Sequence changes in a three-helix minibinder against an endonuclease from Lactococcus petauri

The target was an endonuclease from the bacterium Lactococcus petauri, an enzyme of the class that cuts within nucleic acid strands; the sequence used may represent a single domain of it. The binder was a minibinder of 84 residues. Nothing here was tested at the bench: the structures, and every effect on binding, are a model's predictions.

Target sequence: MTQETWKKLDYYTSEKINCKIVGHFEVSNFGGCRYKNNNGVYRYIKPQVTSSEPRPRIDFLRSGVSWGDGKRHYVFLKRLVALAFIDNPDGLRNVGQYDKEPGNVNVDNLYWKN

Starting binder sequence: GSSSSSSSAEKARAEHLEREASRLLNFLKRALAKGKPSPETVEDLRQAVKHLIKRAKKLPHISPRMVRILRRAQRLVKKLAKKQ

Here is the predicted structure of the unmutated complex.
């Protein structure tokens, strides 16, 4: 897939988080994250990467979207992409990467696993 | 109708597996075009293809398209491993 496409993501599910995403949040097949503000303008959320955690994470703080449980969560970008683009009818718990580069969260690099 | 939640679930599982297989095939094509993935990546791809085949064999019916995808994936992962 050579073109970036975007999907709205309304819910986040994991073992510890099962809540609605409040507001208009979108994820792209390349791992982009954006929200639409009240004026219909997209704003982009930059993933966080540190030396101790090279896997990119997303934080909604100070964005136009929030967690429906009223809490603050840091979530892995790969899981957002997988939730948006890859069906999980068997309810597998984890997201794997075929290419082990932590920043490669392209949907083609992701799969659901136990 | 003849539809049941069990029959619906089997169709959804088959459709999901076919989409998963298609995505893996596309990744294999890209990996071959780029060359030189790590040995760990090649082994993960080999196991992913093997696992998909095992899951496909548990389905009561496998579409001809699914069979073609899995055969191509097997061939491509073997070719990718040879490039190591």

The site considered on the target lay between Ile86 and Trp112. It combined loop residues (Ile86, Asp87, Pro89, Asp90, Leu92, Tyr98, Asp99, Lys100 and Glu101), a short helical stretch (Val107, Asp108 and Asn109) and a strand (Leu110, Tyr111 and Trp112). The surface was therefore mixed, with several acidic side chains set among aromatic and aliphatic ones. For the starting binder, the model gave no placement on the target that could be trusted, so the contacts of its residues could not be stated. Each mutation below was made in the best design available at that point, called the parent sequence.

Step 1 was Asp44→Tyr, in the second helix of the binder. It exchanged a small acidic side chain for a large aromatic one, and the contacts of Asp44 in the parent sequence were unknown. The Asp44→Tyr substitution was predicted to reduce affinity for the target, and the starting sequence was kept. Tyr44 had no reliable placement either, so the contacts did not explain the result. Tyrosine often serves well in interfaces, but the bulk it brought may have been unwelcome here.

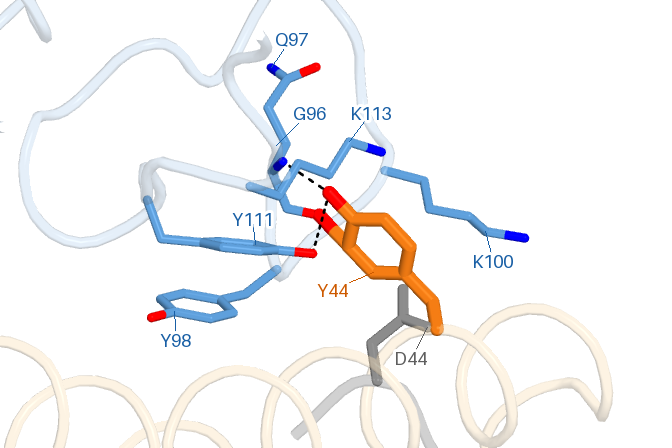
Close-up of Asp44→Tyr in the binder, with the old side chain in gray, the new one in orange and target residues, including Tyr98, Lys100 and Tyr111, in blue. Each close-up shows one of several predicted models, with close polar atoms joined by dashes; the discussion ignores those that don't recur across predictions.

Step 2 was Phe27→Glu, in the first helix. Phe27 is aromatic and nonpolar, and its partners in the parent sequence were likewise undefined. Consider Phe27→Glu, which was predicted to worsen binding; the mutation was not carried forward. Glu27 gained no dependable position on the target. One plausible reason is that a negative charge suits a site rich in aspartate poorly.

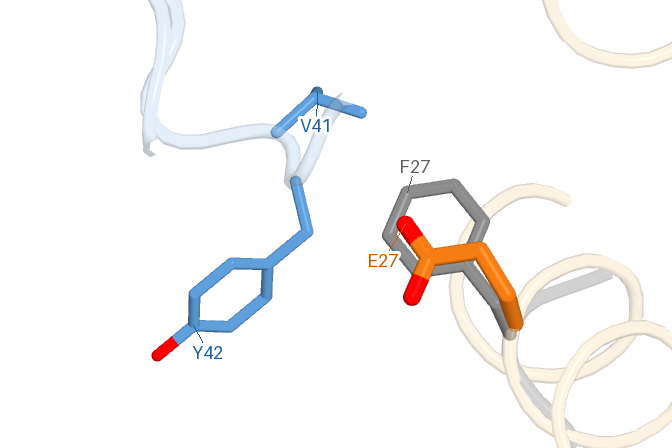
Close-up of Phe27→Glu, with the old binder laid onto the new pose and target residues Val41 and Tyr42 shown.

Step 3 was Arg23→Ile, also in the first helix, replacing a long, positively charged side chain with a shorter, nonpolar one. No contact of Arg23 could yet be assigned. Once Arg23→Ile was made, the binder was expected to grip the target more loosely than the parent sequence did, and arginine was retained. The model again offered no trustworthy pose. The loss of a positive charge facing an acidic site may have contributed.

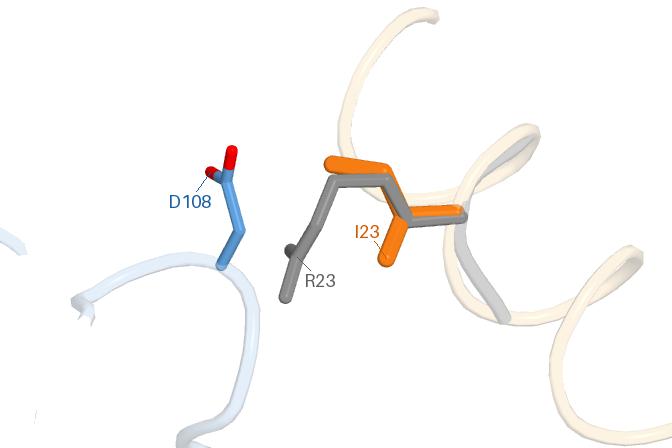
Close-up of Arg23→Ile, with the old binder laid onto the new pose and target residue Asp108 shown.

Step 4 returned to position 27 with Phe27→Asn, a smaller and polar replacement. The parent sequence was still the starting one, so the role of Phe27 remained unresolved. Carrying Phe27→Asn, the complex with the target was predicted to be less stable than that of the parent sequence, which stayed in place. No confident contacts were obtained for Asn27. Like glutamate, asparagine lacks the nonpolar aromatic surface of phenylalanine, and this may be what the two variants had in common.

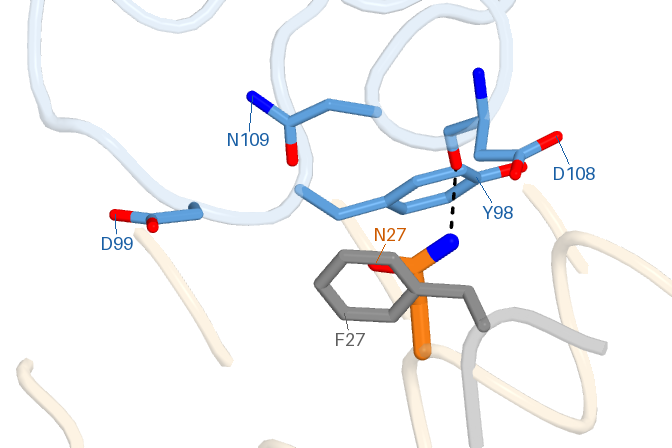
Close-up of Phe27→Asn, with target residues Tyr98, Asp99, Asp108 and Asn109 shown.

Step 5 was Arg23→Gln, which kept a polar side chain at position 23 but removed its charge and some of its length. The contacts of Arg23 were as uncertain as before. For Arg23→Gln, the predicted binding call was weakened relative to the parent sequence, and the mutation was dropped. Gln23 could not be placed with confidence. Polarity alone seemed not to replace arginine, which is consistent with a need for its charge or its reach.

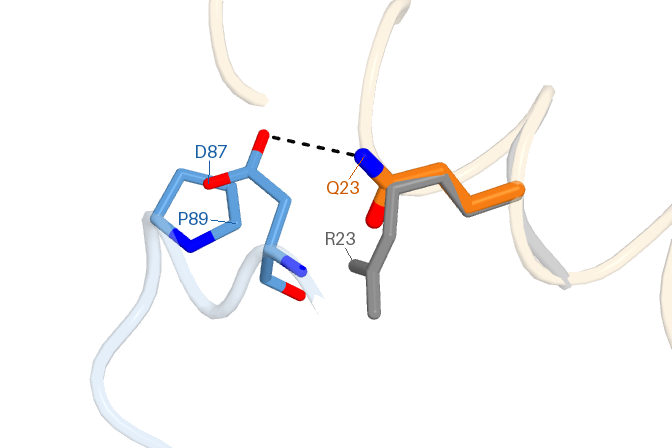
Close-up of Arg23→Gln, with the old binder laid onto the new pose and target residues Asp87 and Pro89 shown.

Step 6 was Asp44→Gly, which removed the side chain at position 44 altogether. As in step 1, the contacts of Asp44 were not known beforehand. The Asp44→Gly substitution was predicted to enhance affinity for the target, and by a large margin, so it was carried forward into the new parent sequence. The model could now assign contacts across the interface, with Gly44 itself only lightly touching the target's Lys100 and Tyr111. Loss of the negative charge cannot be the whole explanation, since tyrosine had removed it too; the small size of glycine probably mattered.

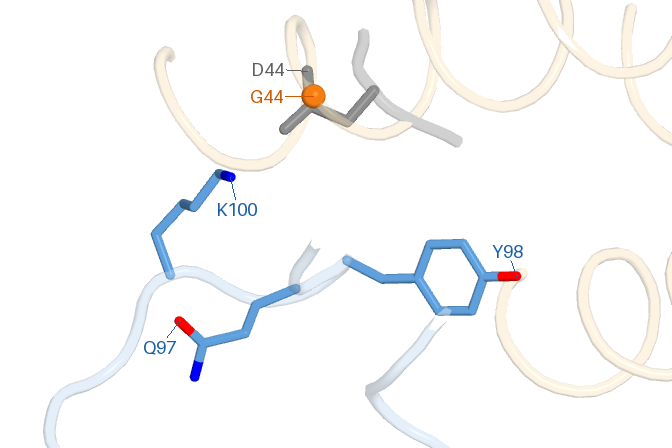
Close-up of Asp44→Gly, with target residues Gln97, Tyr98 and Lys100 shown.

Step 7 was Phe27→Met. In the new parent sequence, Phe27 lay against the target's Tyr98, Asp99 and Asn109. Consider Phe27→Met, which was predicted to worsen binding severely; phenylalanine was kept. With Met27 the confident placement was lost, and no contacts could be assigned. Methionine is nonpolar but not aromatic, so greasy character alone was apparently insufficient beside Tyr98.

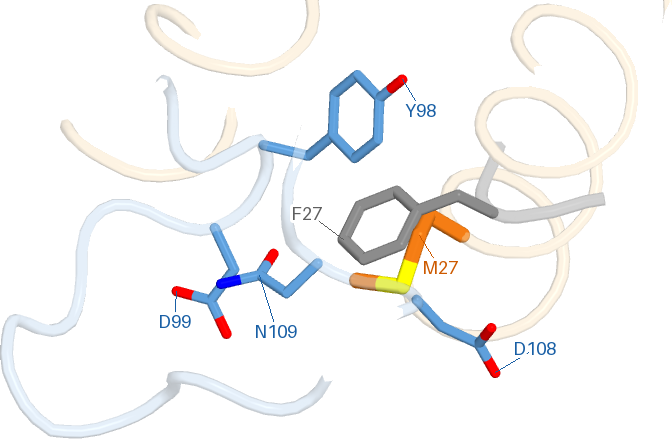
Close-up of Phe27→Met, with target residues Tyr98, Asp99, Asp108 and Asn109 shown.

Step 8 was Ser63→Thr, in a loop of the binder. Ser63 made no lasting contact with the target, and the change added only one methyl group. Once Ser63→Thr was made, the binder was expected to grip the target about as tightly as the parent sequence did, and the parent was left unchanged. Thr63 made no lasting contact either, which fits a position away from the interface.

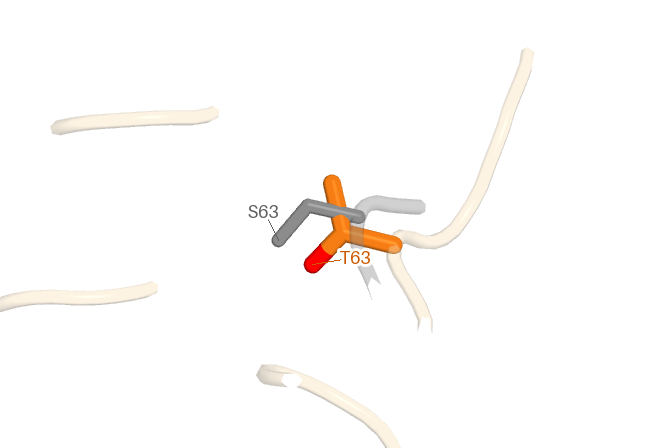
Close-up of Ser63→Thr, where no target residue is close enough to be drawn.

Step 9 was Ala48→Gly, in the second helix. The methyl group of Ala48 rested against the target's Tyr98 and Tyr111. Carrying Ala48→Gly, the complex with the target was predicted to be less stable than that of the parent sequence, and alanine was retained. Gly48 kept only a slight contact with Tyr98, and the contact with Tyr111 was gone. The loss of nonpolar surface against two aromatic residues is a likely reason.

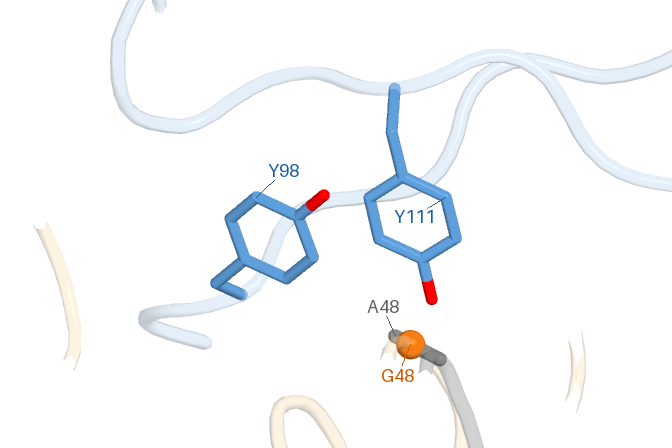
Close-up of Ala48→Gly, with target residues Tyr98 and Tyr111 shown.

Step 10 was Leu45→Phe, one turn earlier in the same helix. Leu45 sat against Tyr98 of the target. For Leu45→Phe, the predicted binding call was strongly weakened relative to the parent sequence, and the mutation was not kept. The confident pose disappeared with Phe45. Both side chains are nonpolar, so the larger, rigid ring may simply have been too big for the space beside Tyr98.

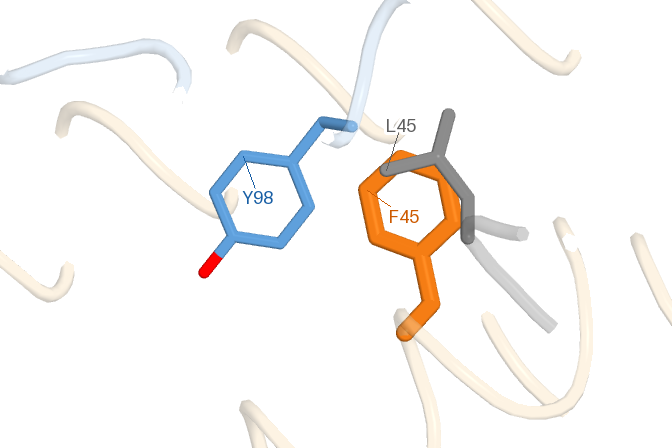
Close-up of Leu45→Phe, with target residue Tyr98 shown.

Step 11 was Arg30→Tyr, in the first helix. Arg30 formed a salt bridge with the target's Asp108. The Arg30→Tyr substitution was predicted to reduce affinity for the target greatly, so arginine stayed. Tyr30 had no dependable placement. Tyrosine is uncharged at neutral pH and cannot form that salt bridge, which probably accounts for at least part of the loss.

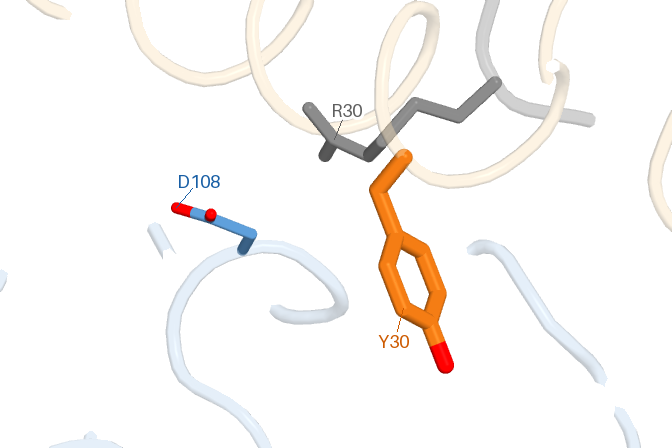
Close-up of Arg30→Tyr, with target residue Asp108 shown.

Step 12 was Ala48→Val, at the position examined in step 9. Ala48 still rested against Tyr98 and Tyr111 of the target. Consider Ala48→Val, which was predicted to improve binding; it joined Asp44→Gly in the parent sequence. In this model Val48 lay against Tyr111, while elsewhere a salt bridge between the binder's Arg19 and the target's Asp87 was lost. The added nonpolar surface may have outweighed that loss, in keeping with the opposite result for glycine.

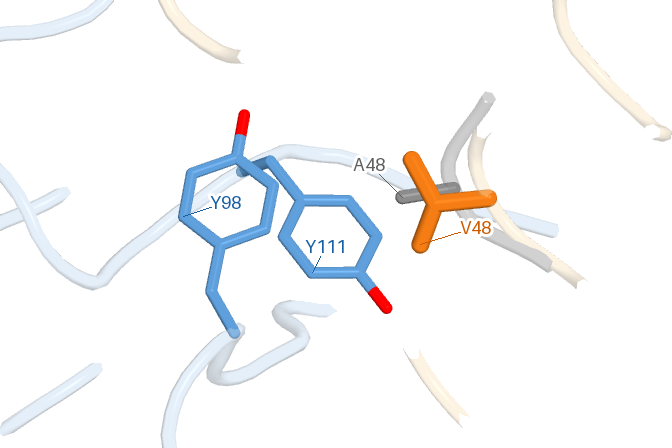
Close-up of Ala48→Val, with target residues Tyr98 and Tyr111 shown.

Step 13 was Ser38→Lys, in the loop that precedes the second helix. Ser38 had no lasting contact with the target. Once Ser38→Lys was made, the binder was expected to grip the target more tightly than the parent sequence did, and the mutation was carried forward. Lys38 formed a salt bridge with the target's Glu101. The pairing of opposite charges, where serine had offered nothing, is a reasonable explanation.

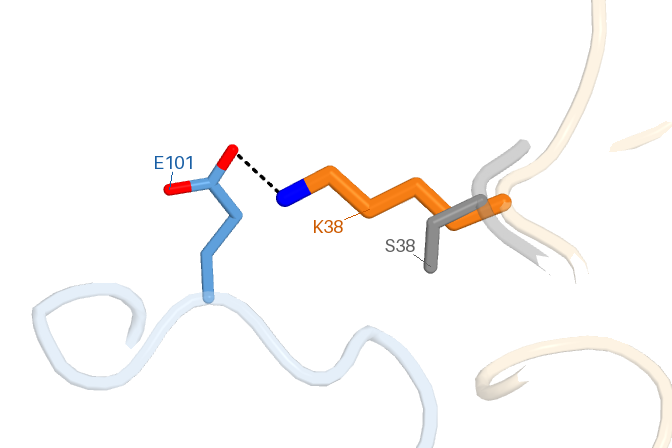
Close-up of Ser38→Lys, with target residue Glu101 shown.

Step 14 was Phe27→Tyr, the most conservative change tried at position 27, since it added only a hydroxyl group. Phe27 then lay against Tyr98 and Asp99 of the target. Carrying Phe27→Tyr, the complex with the target was predicted to be far less stable than that of the parent sequence, and phenylalanine was kept. Yet Tyr27 still lay against Tyr98 and its side chain hydrogen-bonded to the backbone of Asp99, while the salt bridge between Arg19 and Asp87 returned. The contacts therefore did not explain the drop; a cost of placing a polar hydroxyl group there is only a possibility.

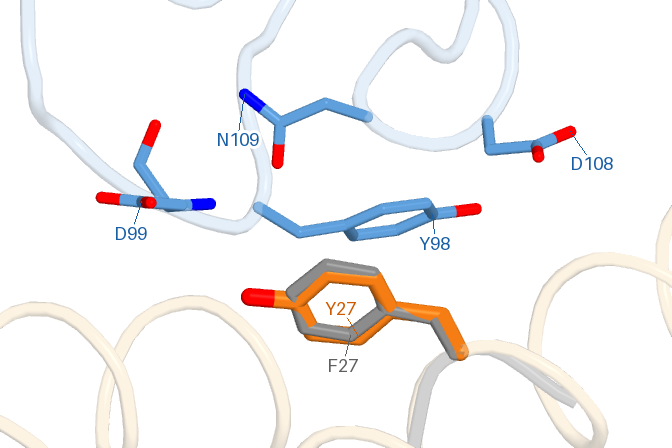
Close-up of Phe27→Tyr, with target residues Tyr98, Asp99, Asp108 and Asn109 shown.

Step 15 was Arg23→Trp. Arg23 now had defined partners: it lay against the target's Ile86, and its side chain hydrogen-bonded to the backbone of Val107 and Leu110. For Arg23→Trp, the predicted binding call was severely weakened relative to the parent sequence, and arginine was retained. No confident pose remained with Trp23. Tryptophan has a large nonpolar surface but lacks the charge and most of the hydrogen-bonding capacity of arginine, as isoleucine does, and this probably explains the loss.

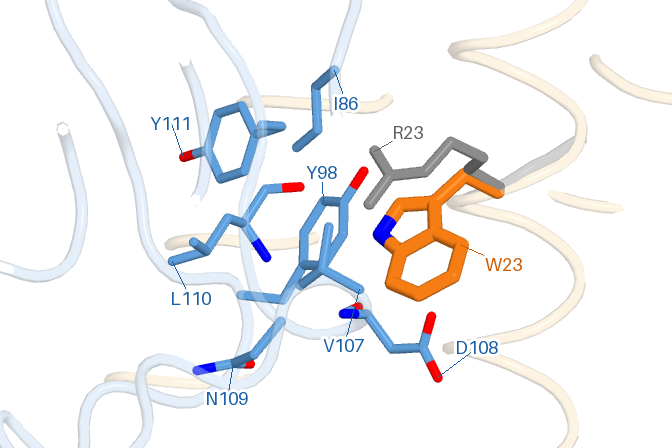
Close-up of Arg23→Trp, with the variant laid onto the earlier design's pose and target residues including Ile86, Val107 and Leu110 shown.

Step 16 was Ser3→Tyr, near the start of the binder. Ser3 made no lasting contact with the target. The Ser3→Tyr substitution was predicted to be neutral with respect to affinity for the target, and serine was kept. Tyr3 found no lasting partner either, so even a large aromatic side chain had nothing to act on there.

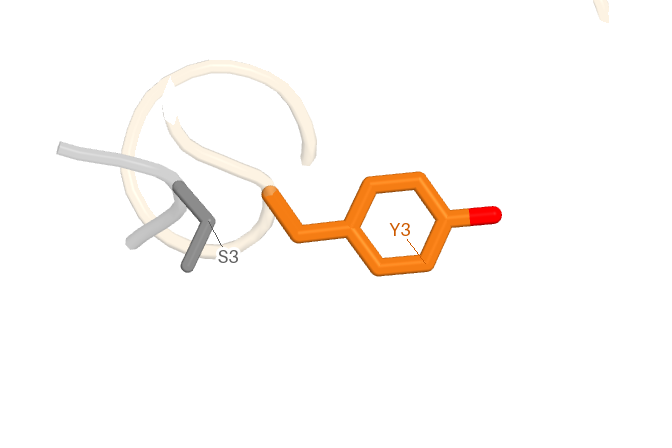
Close-up of Ser3→Tyr, where no target residue is close enough to be drawn.

The best design overall was thus the one reached at step 13, carrying Asp44→Gly + Ala48→Val + Ser38→Lys. It was predicted to bind far better than the starting sequence, with a confidently modelled interface.

Final binder sequence: GSSSSSSSAEKARAEHLEREASRLLNFLKRALAKGKPKPETVEGLRQVVKHLIKRAKKLPHISPRMVRILRRAQRLVKKLAKKQ

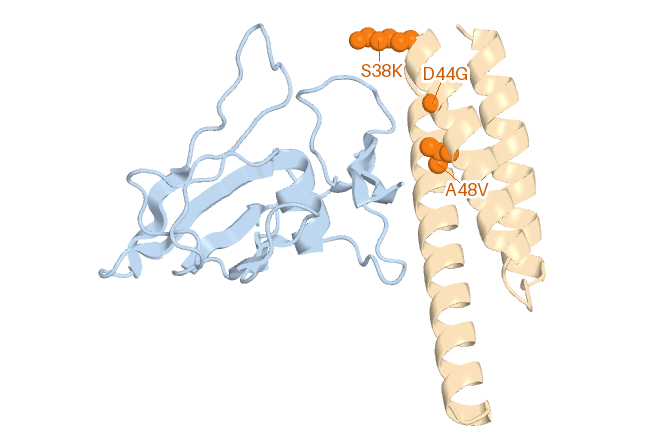
The whole final complex, with the target in pale blue, the binder in pale orange and the side chains that differ from the start as orange spheres.

The predictions favor a binder that presents two helices to this target, with nonpolar side chains around Tyr98 and basic ones facing the acidic residues. Phenylalanine is preferred at position 27, where glutamate, asparagine, methionine and tyrosine were all predicted to be worse. Leu24, Leu45 and Val48 also lie against Tyr98, and Val48 reaches Tyr111 as well. At position 48 the predicted order was valine, then alanine, then glycine, whereas the larger phenylalanine was not tolerated at position 45.

Arginine is favored at position 23, where no neutral replacement sufficed, and at position 30 beside Asp108, although only tyrosine was tried there. Lysine at position 38 suits Glu101, and Arg55 forms a salt bridge with Asp90. Position 44 favors glycine over both aspartate and tyrosine, for reasons the contacts show only in part. His16 against Asp87 and Pro89, Glu40 against Lys100, and Thr41, whose side chain hydrogen-bonds to the backbone of Lys100, complete the modelled interface, but they were never varied, so their importance is unproven. What the predictions advise against is bulk at positions 44 and 45, loss of the arginines at 23 and 30, and any of the tested replacements for Phe27; changes at positions 3 and 63, away from the target, are expected to matter little.